Side-chain replacements in a nanobody against a Bacteroidota JAB domain-containing protein

The target was a JAB domain-containing protein from Bacteroidota.

Target sequence: MQLKLDQYDILIHPEPLAILEKFTQNKPKLPEAGGVILGKIIDGQINITKLSVPTPLDRCSRTNFERHKTSAQIILDYEFYNSNGQTVYLGEWHTHPEPFPTPSGTDLKMIDSQFRNNDLRTDFLLLVIKGTSGMYLRMVNNKGFRELRLTL

Starting nanobody (VHH), numbered sequentially rather than by an antibody scheme: QVQLVESGGGLVQAGGSLRLSCAASGATVSDYTATWFRQAPGKEREFVAAVLQFSGKTTYLPSVKGRFTISRDNAKNTVYLQMSSLKPEDTAVYYCGGMQIVSDRGFGFWQYWGQGTQVTVSS

Modelled complex:
Amino acid sequence: MQLKLDQYDILIHPEPLAILEKFTQNKPKLPEAGGVILGKIIDGQINITKLSVPTPLDRCSRTNFERHKTSAQIILDYEFYNSNGQTVYLGEWHTHPEPFPTPSGTDLKMIDSQFRNNDLRTDFLLLVIKGTSGMYLRMVNNKGFRELRLTL
Amino acid sequence: QVQLVESGGGLVQAGGSLRLSCAASGATVSDYTATWFRQAPGKEREFVAAVLQFSGKTTYLPSVKGRFTISRDNAKNTVYLQMSSLKPEDTAVYYCGGMQIVSDRGFGFWQYWGQGTQVTVSS
Repeated sequence: MQLKLDQYDILIHPEPLAILEKFTQNKPKLPEAGGVILGKIIDGQINITKLSVPTPLDRCSRTNFERHKTSAQIILDYEFYNSNGQTVYLGEWHTHPEPFPTPSGTDLKMIDSQFRNNDLRTDFLLLVIKGTSGMYLRMVNNKGFRELRLTL
Repeated sequence: QVQLVESGGGLVQAGGSLRLSCAASGATVSDYTATWFRQAPGKEREFVAAVLQFSGKTTYLPSVKGRFTISRDNAKNTVYLQMSSLKPEDTAVYYCGGMQIVSDRGFGFWQYWGQGTQVTVSS
């Protein structure tokens, strides 16, 4: 899936898209899912190449998801190692049960705080929220933030 | 606050050796994935080496593999880059870095860089 967000070109690879579809909260009792977003920059294009998937070590409910930090670090290290340092942390993803997702105030505070408190390799952070009929994408960078809402 | 401070750069003849050091404070070197990057004039920052937090496996830029070795010294809380068989093409500012997932909550990730140390390899 090719997207444009301000001056940035974003390509979401097939595997990440399949993960977002697989964990969509499209039934009343499905818990929130989430994980880390990994990828690389190729010729100025942001390539989302991997999402971590929920594990039994994660804590989840219908409205909350906490991805286990050690499991996330192992996945980050694995992808970094296998890419000779090209595949890096880009941000976080999670699901919402509503069709067209809106980030919580907590989501926005977390991404903004993490961007300010880190010297990131990519100079941005991404938040992806998958609803049942749409997707929300947010980028925070030095110029502020940009967002995109998609109907799927 | 995590601080990473590089040292050990300098001028060396081609074929020579240097050891770069990255002293950490505010973090323990065994608790994060340690990295080295470099930047030559007019070029973007380039990955050089890493040692992974949990596995301890190392990975290298192909052009330096077999010549450079990354390591950790837990007692000194320091990461090293041992460089040998240096070439003029290795001339750059070298930066150490670290990356770690530190929280179960979203965006619990840190990444920090040092100030850099100059390595100059003369022919």

All structures and binding outcomes here were computational predictions, and none came from an assay.

The first round, T33H in CDR1, was predicted to be severely damaging. The binder's T33 had formed a hydrogen bond to D77 on a target helix, and with histidine the nanobody could no longer be placed reliably on the target. The bulkier ring probably could not reproduce the bond made by the short hydroxyl side chain. The starting sequence remained the working design.

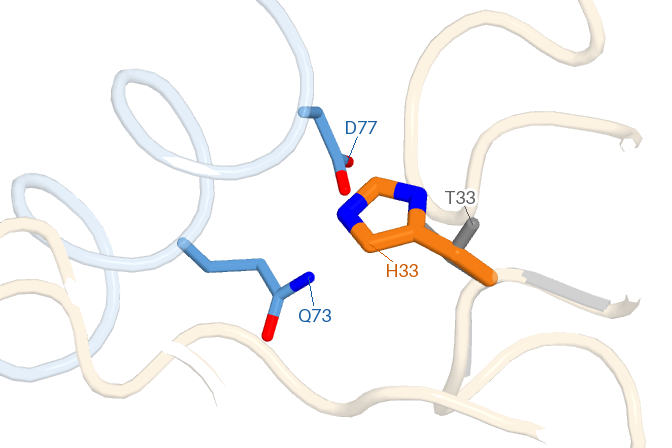
T33H overlaid on the earlier pose near target Q73 and D77, with the old side chain gray, the new one orange and target residues blue. In every panel, a dashed line is a polar contact in that particular model; the description keeps to bonds found in a majority of the models.

In round two, L52N in CDR2 was predicted to diminish binding sharply and was discarded. Leucine had rested against target D77 and Y81, whereas the variant gave no trustworthy binding arrangement. A polar amide was presumably a poor substitute for a hydrophobic side chain beside the tyrosine ring.

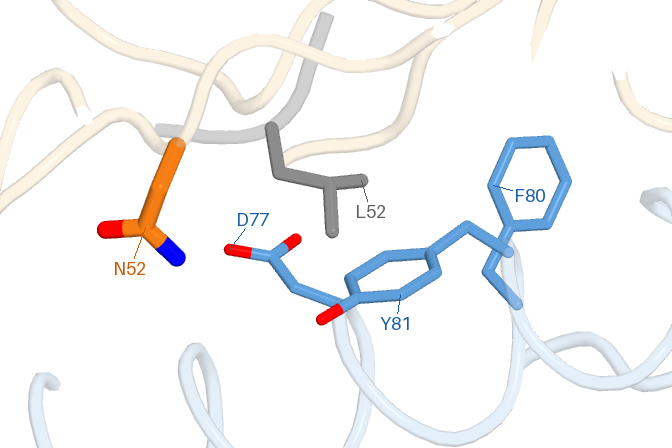
L52N with target D77, F80 and Y81.

Round three tried Q100E in CDR3, which was expected to reduce affinity greatly and was also dropped. The glutamine had only grazed target Q73, yet the glutamate left the binding mode uncertain. That faint contact did not explain the loss, although the added negative charge may have been involved.

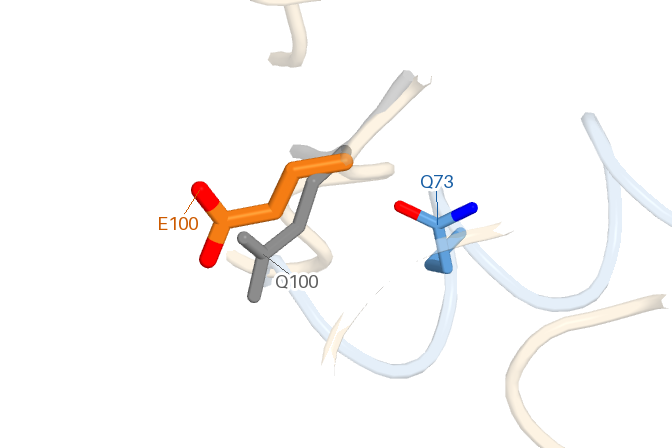
Q100E overlaid on the earlier pose, beside target Q73.

M99F in CDR3, the fourth round, was predicted to stabilize the complex greatly. Methionine had touched target F80, and phenylalanine lay against both F80 and L76. The rigid ring likely filled this hydrophobic stretch of the helix more completely. The gain came despite the loss of two hydrogen bonds, from the binder's Q111 backbone and Y112 to the target backbone at D119 and N117, respectively. M99F entered the working design.

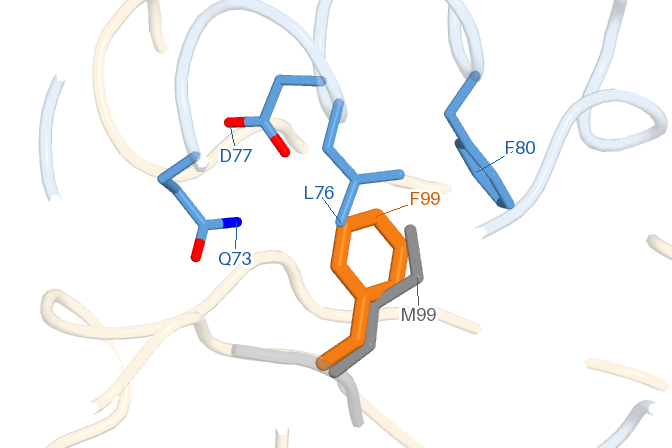
M99F with target Q73, L76, D77 and F80.

The fifth round, F54R in CDR2, was predicted to destabilize the complex badly. Phenylalanine had covered target T70, Q73 and I74, and no dependable complex emerged with arginine. A flexible, charged side chain seemed ill suited to this uncharged patch, so F54 stayed.

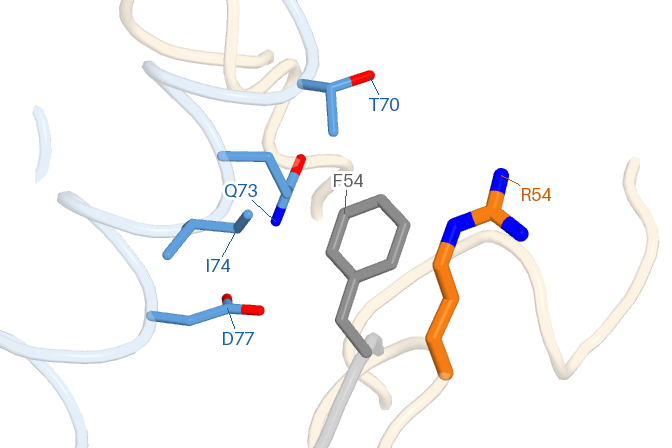
F54R overlaid on the earlier pose, with target T70, Q73, I74 and D77.

In round six, W110Q in CDR3 was predicted to be advantageous. Tryptophan had leaned on target N117 and N118, while glutamine only brushed those two and Q114. The binder's Q53 also lost its packing against target Q73 in this model. The contacts alone did not account for the improvement, though a smaller polar residue may have suited these amide neighbors better. The working design now carried M99F+W110Q.

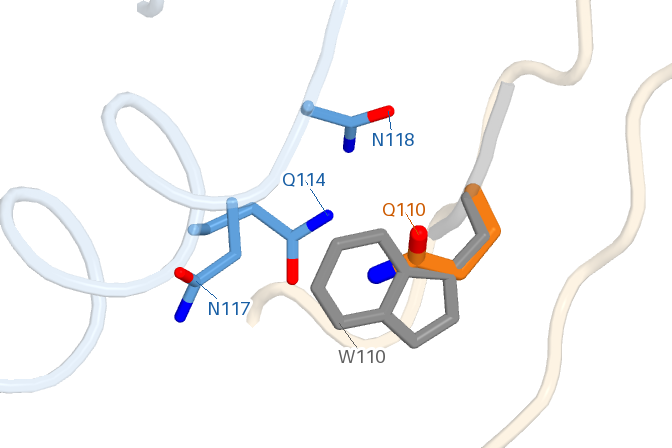
W110Q with target Q114, N117 and N118.

Round seven, T35K in CDR1, was predicted to be tolerated, without benefit. Lysine touched target F80 as threonine had, but its neighbors shifted. The binder's A50 and F99 lost contact with F80, and I101 stopped packing against target Q73. Meanwhile F99 gained contact with target Y89 and a backbone hydrogen bond to Q73, and the binder's D104 came near the like-charged target E66. These changes apparently canceled out, and T35 was retained.

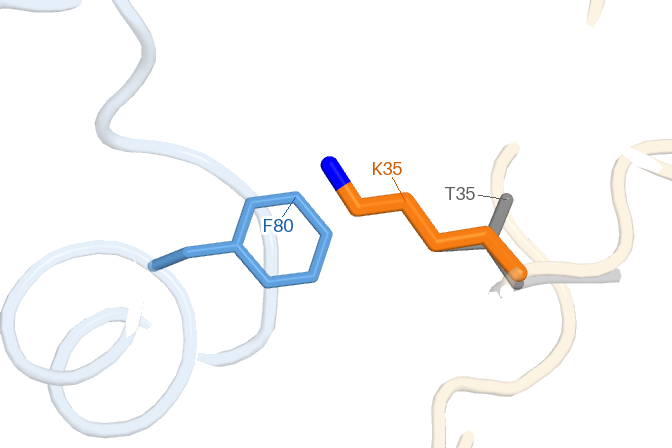
T35K beside target F80.

F107Y in CDR3, the eighth round, was expected to leave affinity about the same. Phenylalanine had nestled among target G91, E92, M110, I111, Q114 and L125 to L127. Tyrosine kept most of those contacts, along with the backbone hydrogen bonds to E92 and Q114. It gave up packing against G91, L126 and L127 and formed a hydrogen bond to the L126 backbone. That bond perhaps just repaid the cost of burying a hydroxyl, and the replacement was not kept.

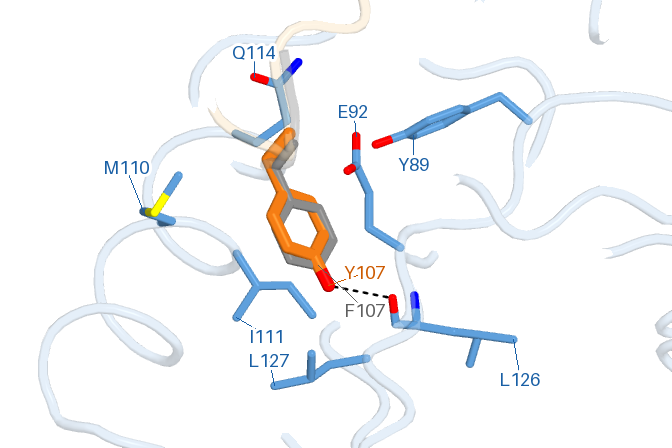
F107Y among target Y89, E92, M110, I111, Q114, L126 and L127.

In the ninth round, I101R in CDR3 was predicted to be highly damaging and was rejected. Isoleucine had fitted against target K69, A72, Q73, L76 and Y89, with a backbone hydrogen bond to Q73. The arginine variant had no reliable placement. Its charge may have been unwelcome in a partly hydrophobic site next to a lysine.

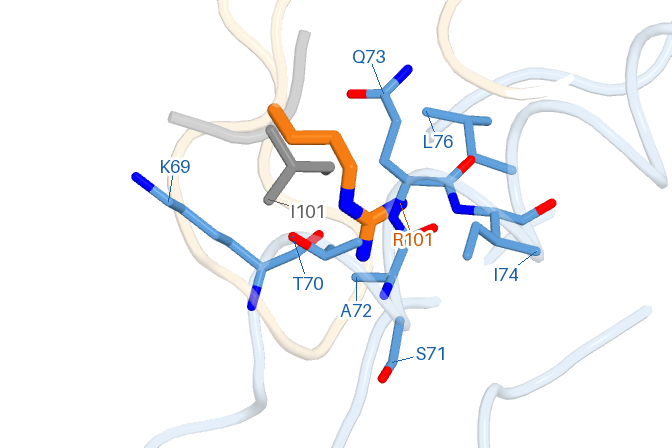
I101R overlaid on the earlier pose, with target K69 through I74 and L76.

Round ten revisited CDR3 position 110 with Q110K, which was predicted to be neutral. In place of glutamine's light contacts with target Q114, N117 and N118, lysine made a hydrogen bond to the N117 backbone. The binder's R105 also gained a backbone hydrogen bond to target R67. Either flexible polar residue appeared to serve here, and the working design kept glutamine.

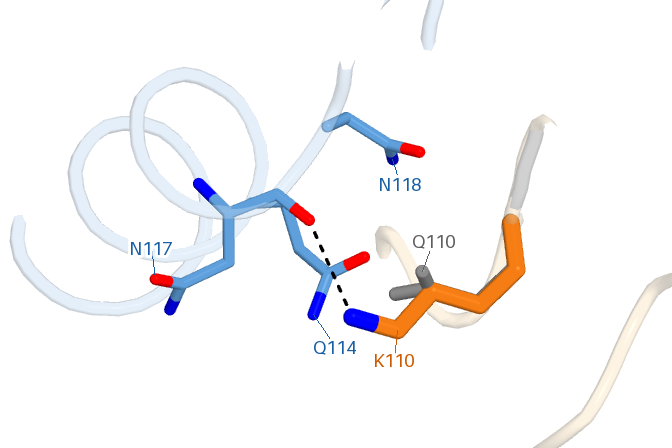
Q110K with target Q114, N117 and N118.

For round eleven, G106R in CDR3 was predicted to boost binding. Glycine had scarcely reached target R67, E92 and M110. Arginine formed salt bridges with target E32 and D107 and lay against H94, and the backbones of the binder's R105 and G108 gained hydrogen bonds to target R67. There were costs as well: R105 lost a salt bridge with target E66, the binder's D104 sat near that same acid and stopped packing against target K69, and the binder's F107 lost target L125. Pairing one positive side chain with two acids probably outweighed these. The working design became M99F+W110Q+G106R.

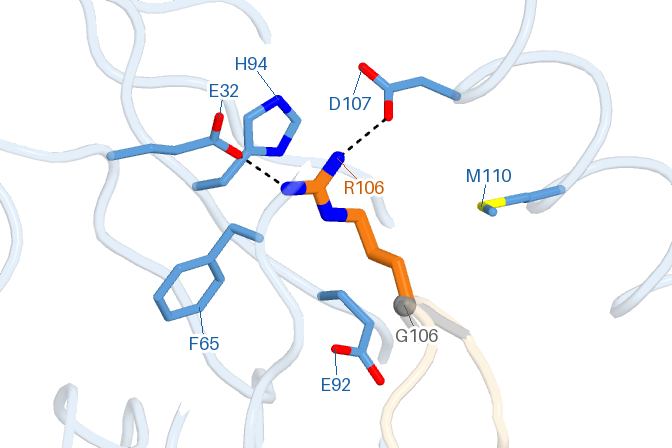
G106R with target E32, F65, E92, H94, D107 and M110.

The twelfth round, I101V, was predicted to be tolerated. Valine kept isoleucine's contacts with target K69, A72 and Q73, including the backbone hydrogen bond, but no longer reached Y89. Elsewhere, the binder's F107 regained target L125. A smaller hydrophobic residue seemed sufficient, but it offered no advantage and was not carried forward.

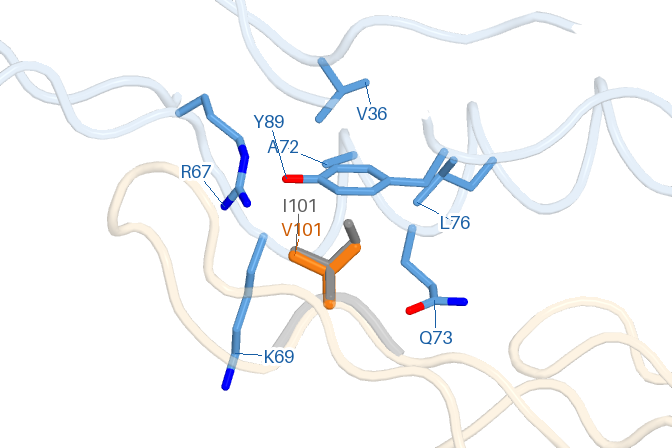
I101V with target V36, R67, K69, A72, Q73, L76 and Y89.

Little change in affinity was expected from T35S in round thirteen. Threonine had touched target F80, while serine made no consistent contact with the target. Together with the lysine result, this suggested that position 35 contributed little. The working design was unchanged.

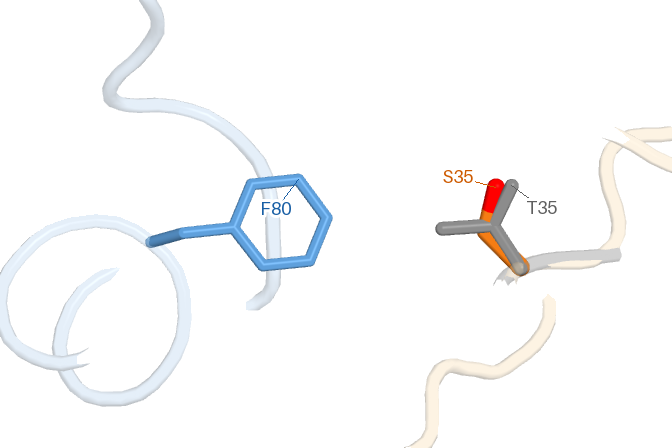
T35S beside target F80.

Round fourteen, I101F, was predicted neither to boost nor to diminish binding appreciably. Phenylalanine preserved isoleucine's contacts and added target V36, R67 and L76. The binder's F99 gained a backbone hydrogen bond to target Q73, and F107 again reached target L125. Why the wider contact brought no gain was unclear, but the site seemed to accept hydrophobic residues of quite different sizes. Isoleucine stayed.

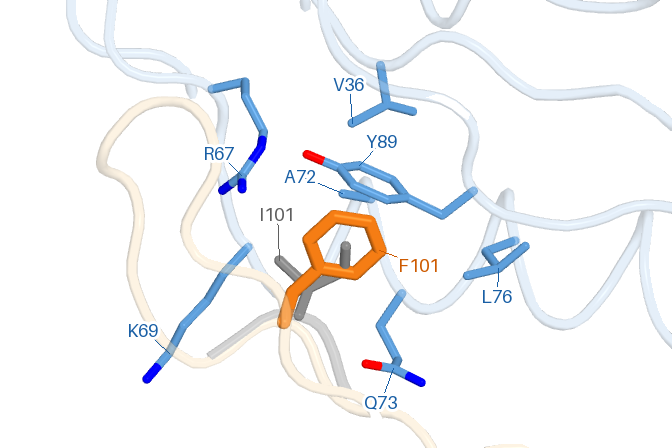
I101F with target V36, R67, K69, A72, Q73, L76 and Y89.

In round fifteen, F109Y in CDR3 was predicted to leave the complex about as stable as before. Both rings sat against target L76, Y89 and L120. The backbone hydrogen bond to target N118 survived, while the one to Q114 was lost. The shared aromatic ring was probably what mattered, and F109 was retained.

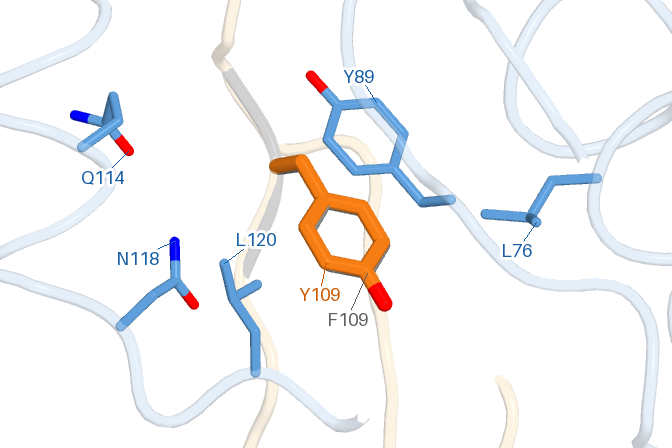
F109Y with target L76, Y89, Q114, N118 and L120.

Q53P in CDR2, round sixteen, was predicted to be tolerated but was not adopted. Glutamine had touched target Q73 and made a backbone hydrogen bond to D77. Proline, which has no backbone NH to donate, simply rested against D77, and the binder's G108 lost its bond to target R67. Those bonds were apparently dispensable, or proline's packing and rigidity made up for them.

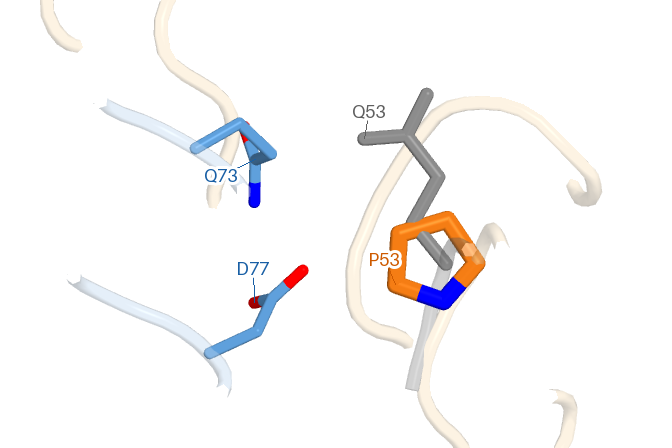
Q53P with target Q73 and D77.

The best design overall was M99F+G106R+W110Q, with all three replacements in CDR3. Its interface was modelled with confidence, and it was predicted to bind far better than the starting nanobody.

Final sequence: QVQLVESGGGLVQAGGSLRLSCAASGATVSDYTATWFRQAPGKEREFVAAVLQFSGKTTYLPSVKGRFTISRDNAKNTVYLQMSSLKPEDTAVYYCGGFQIVSDRRFGFQQYWGQGTQVTVSS

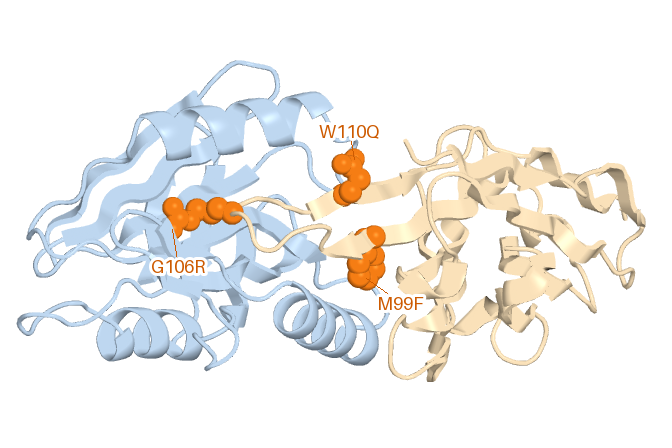
The whole final complex, with the target pale blue, the binder pale orange and the side chains from M99F+G106R+W110Q as orange spheres.

Taken together, the predictions favored hydrophobic cover along the target helix from K69 to Y81. On the binder, that meant phenylalanine at 99 against target L76 and F80, L52 against Y81, F54 against T70 and I74, and a nonpolar residue at 101, where valine, isoleucine and phenylalanine fared alike. The small T33 supplied a hydrogen bond to target D77. Further along CDR3, the favored designs had aromatic rings at 107, near target M110 and I111, and at 109, near Y89 and L120, with tyrosine tolerated at either. Arginine at 106, reaching target E32 and D107, was expected to enhance affinity, and glutamine or lysine was preferred to tryptophan at 110.

The predictions argued against arginine at the binder's hydrophobic positions 54 and 101, asparagine at 52, histidine at 33 and glutamate at 100, even though position 100 made little direct contact. Positions 35 and 53 accepted the replacements tried, with no predicted gain.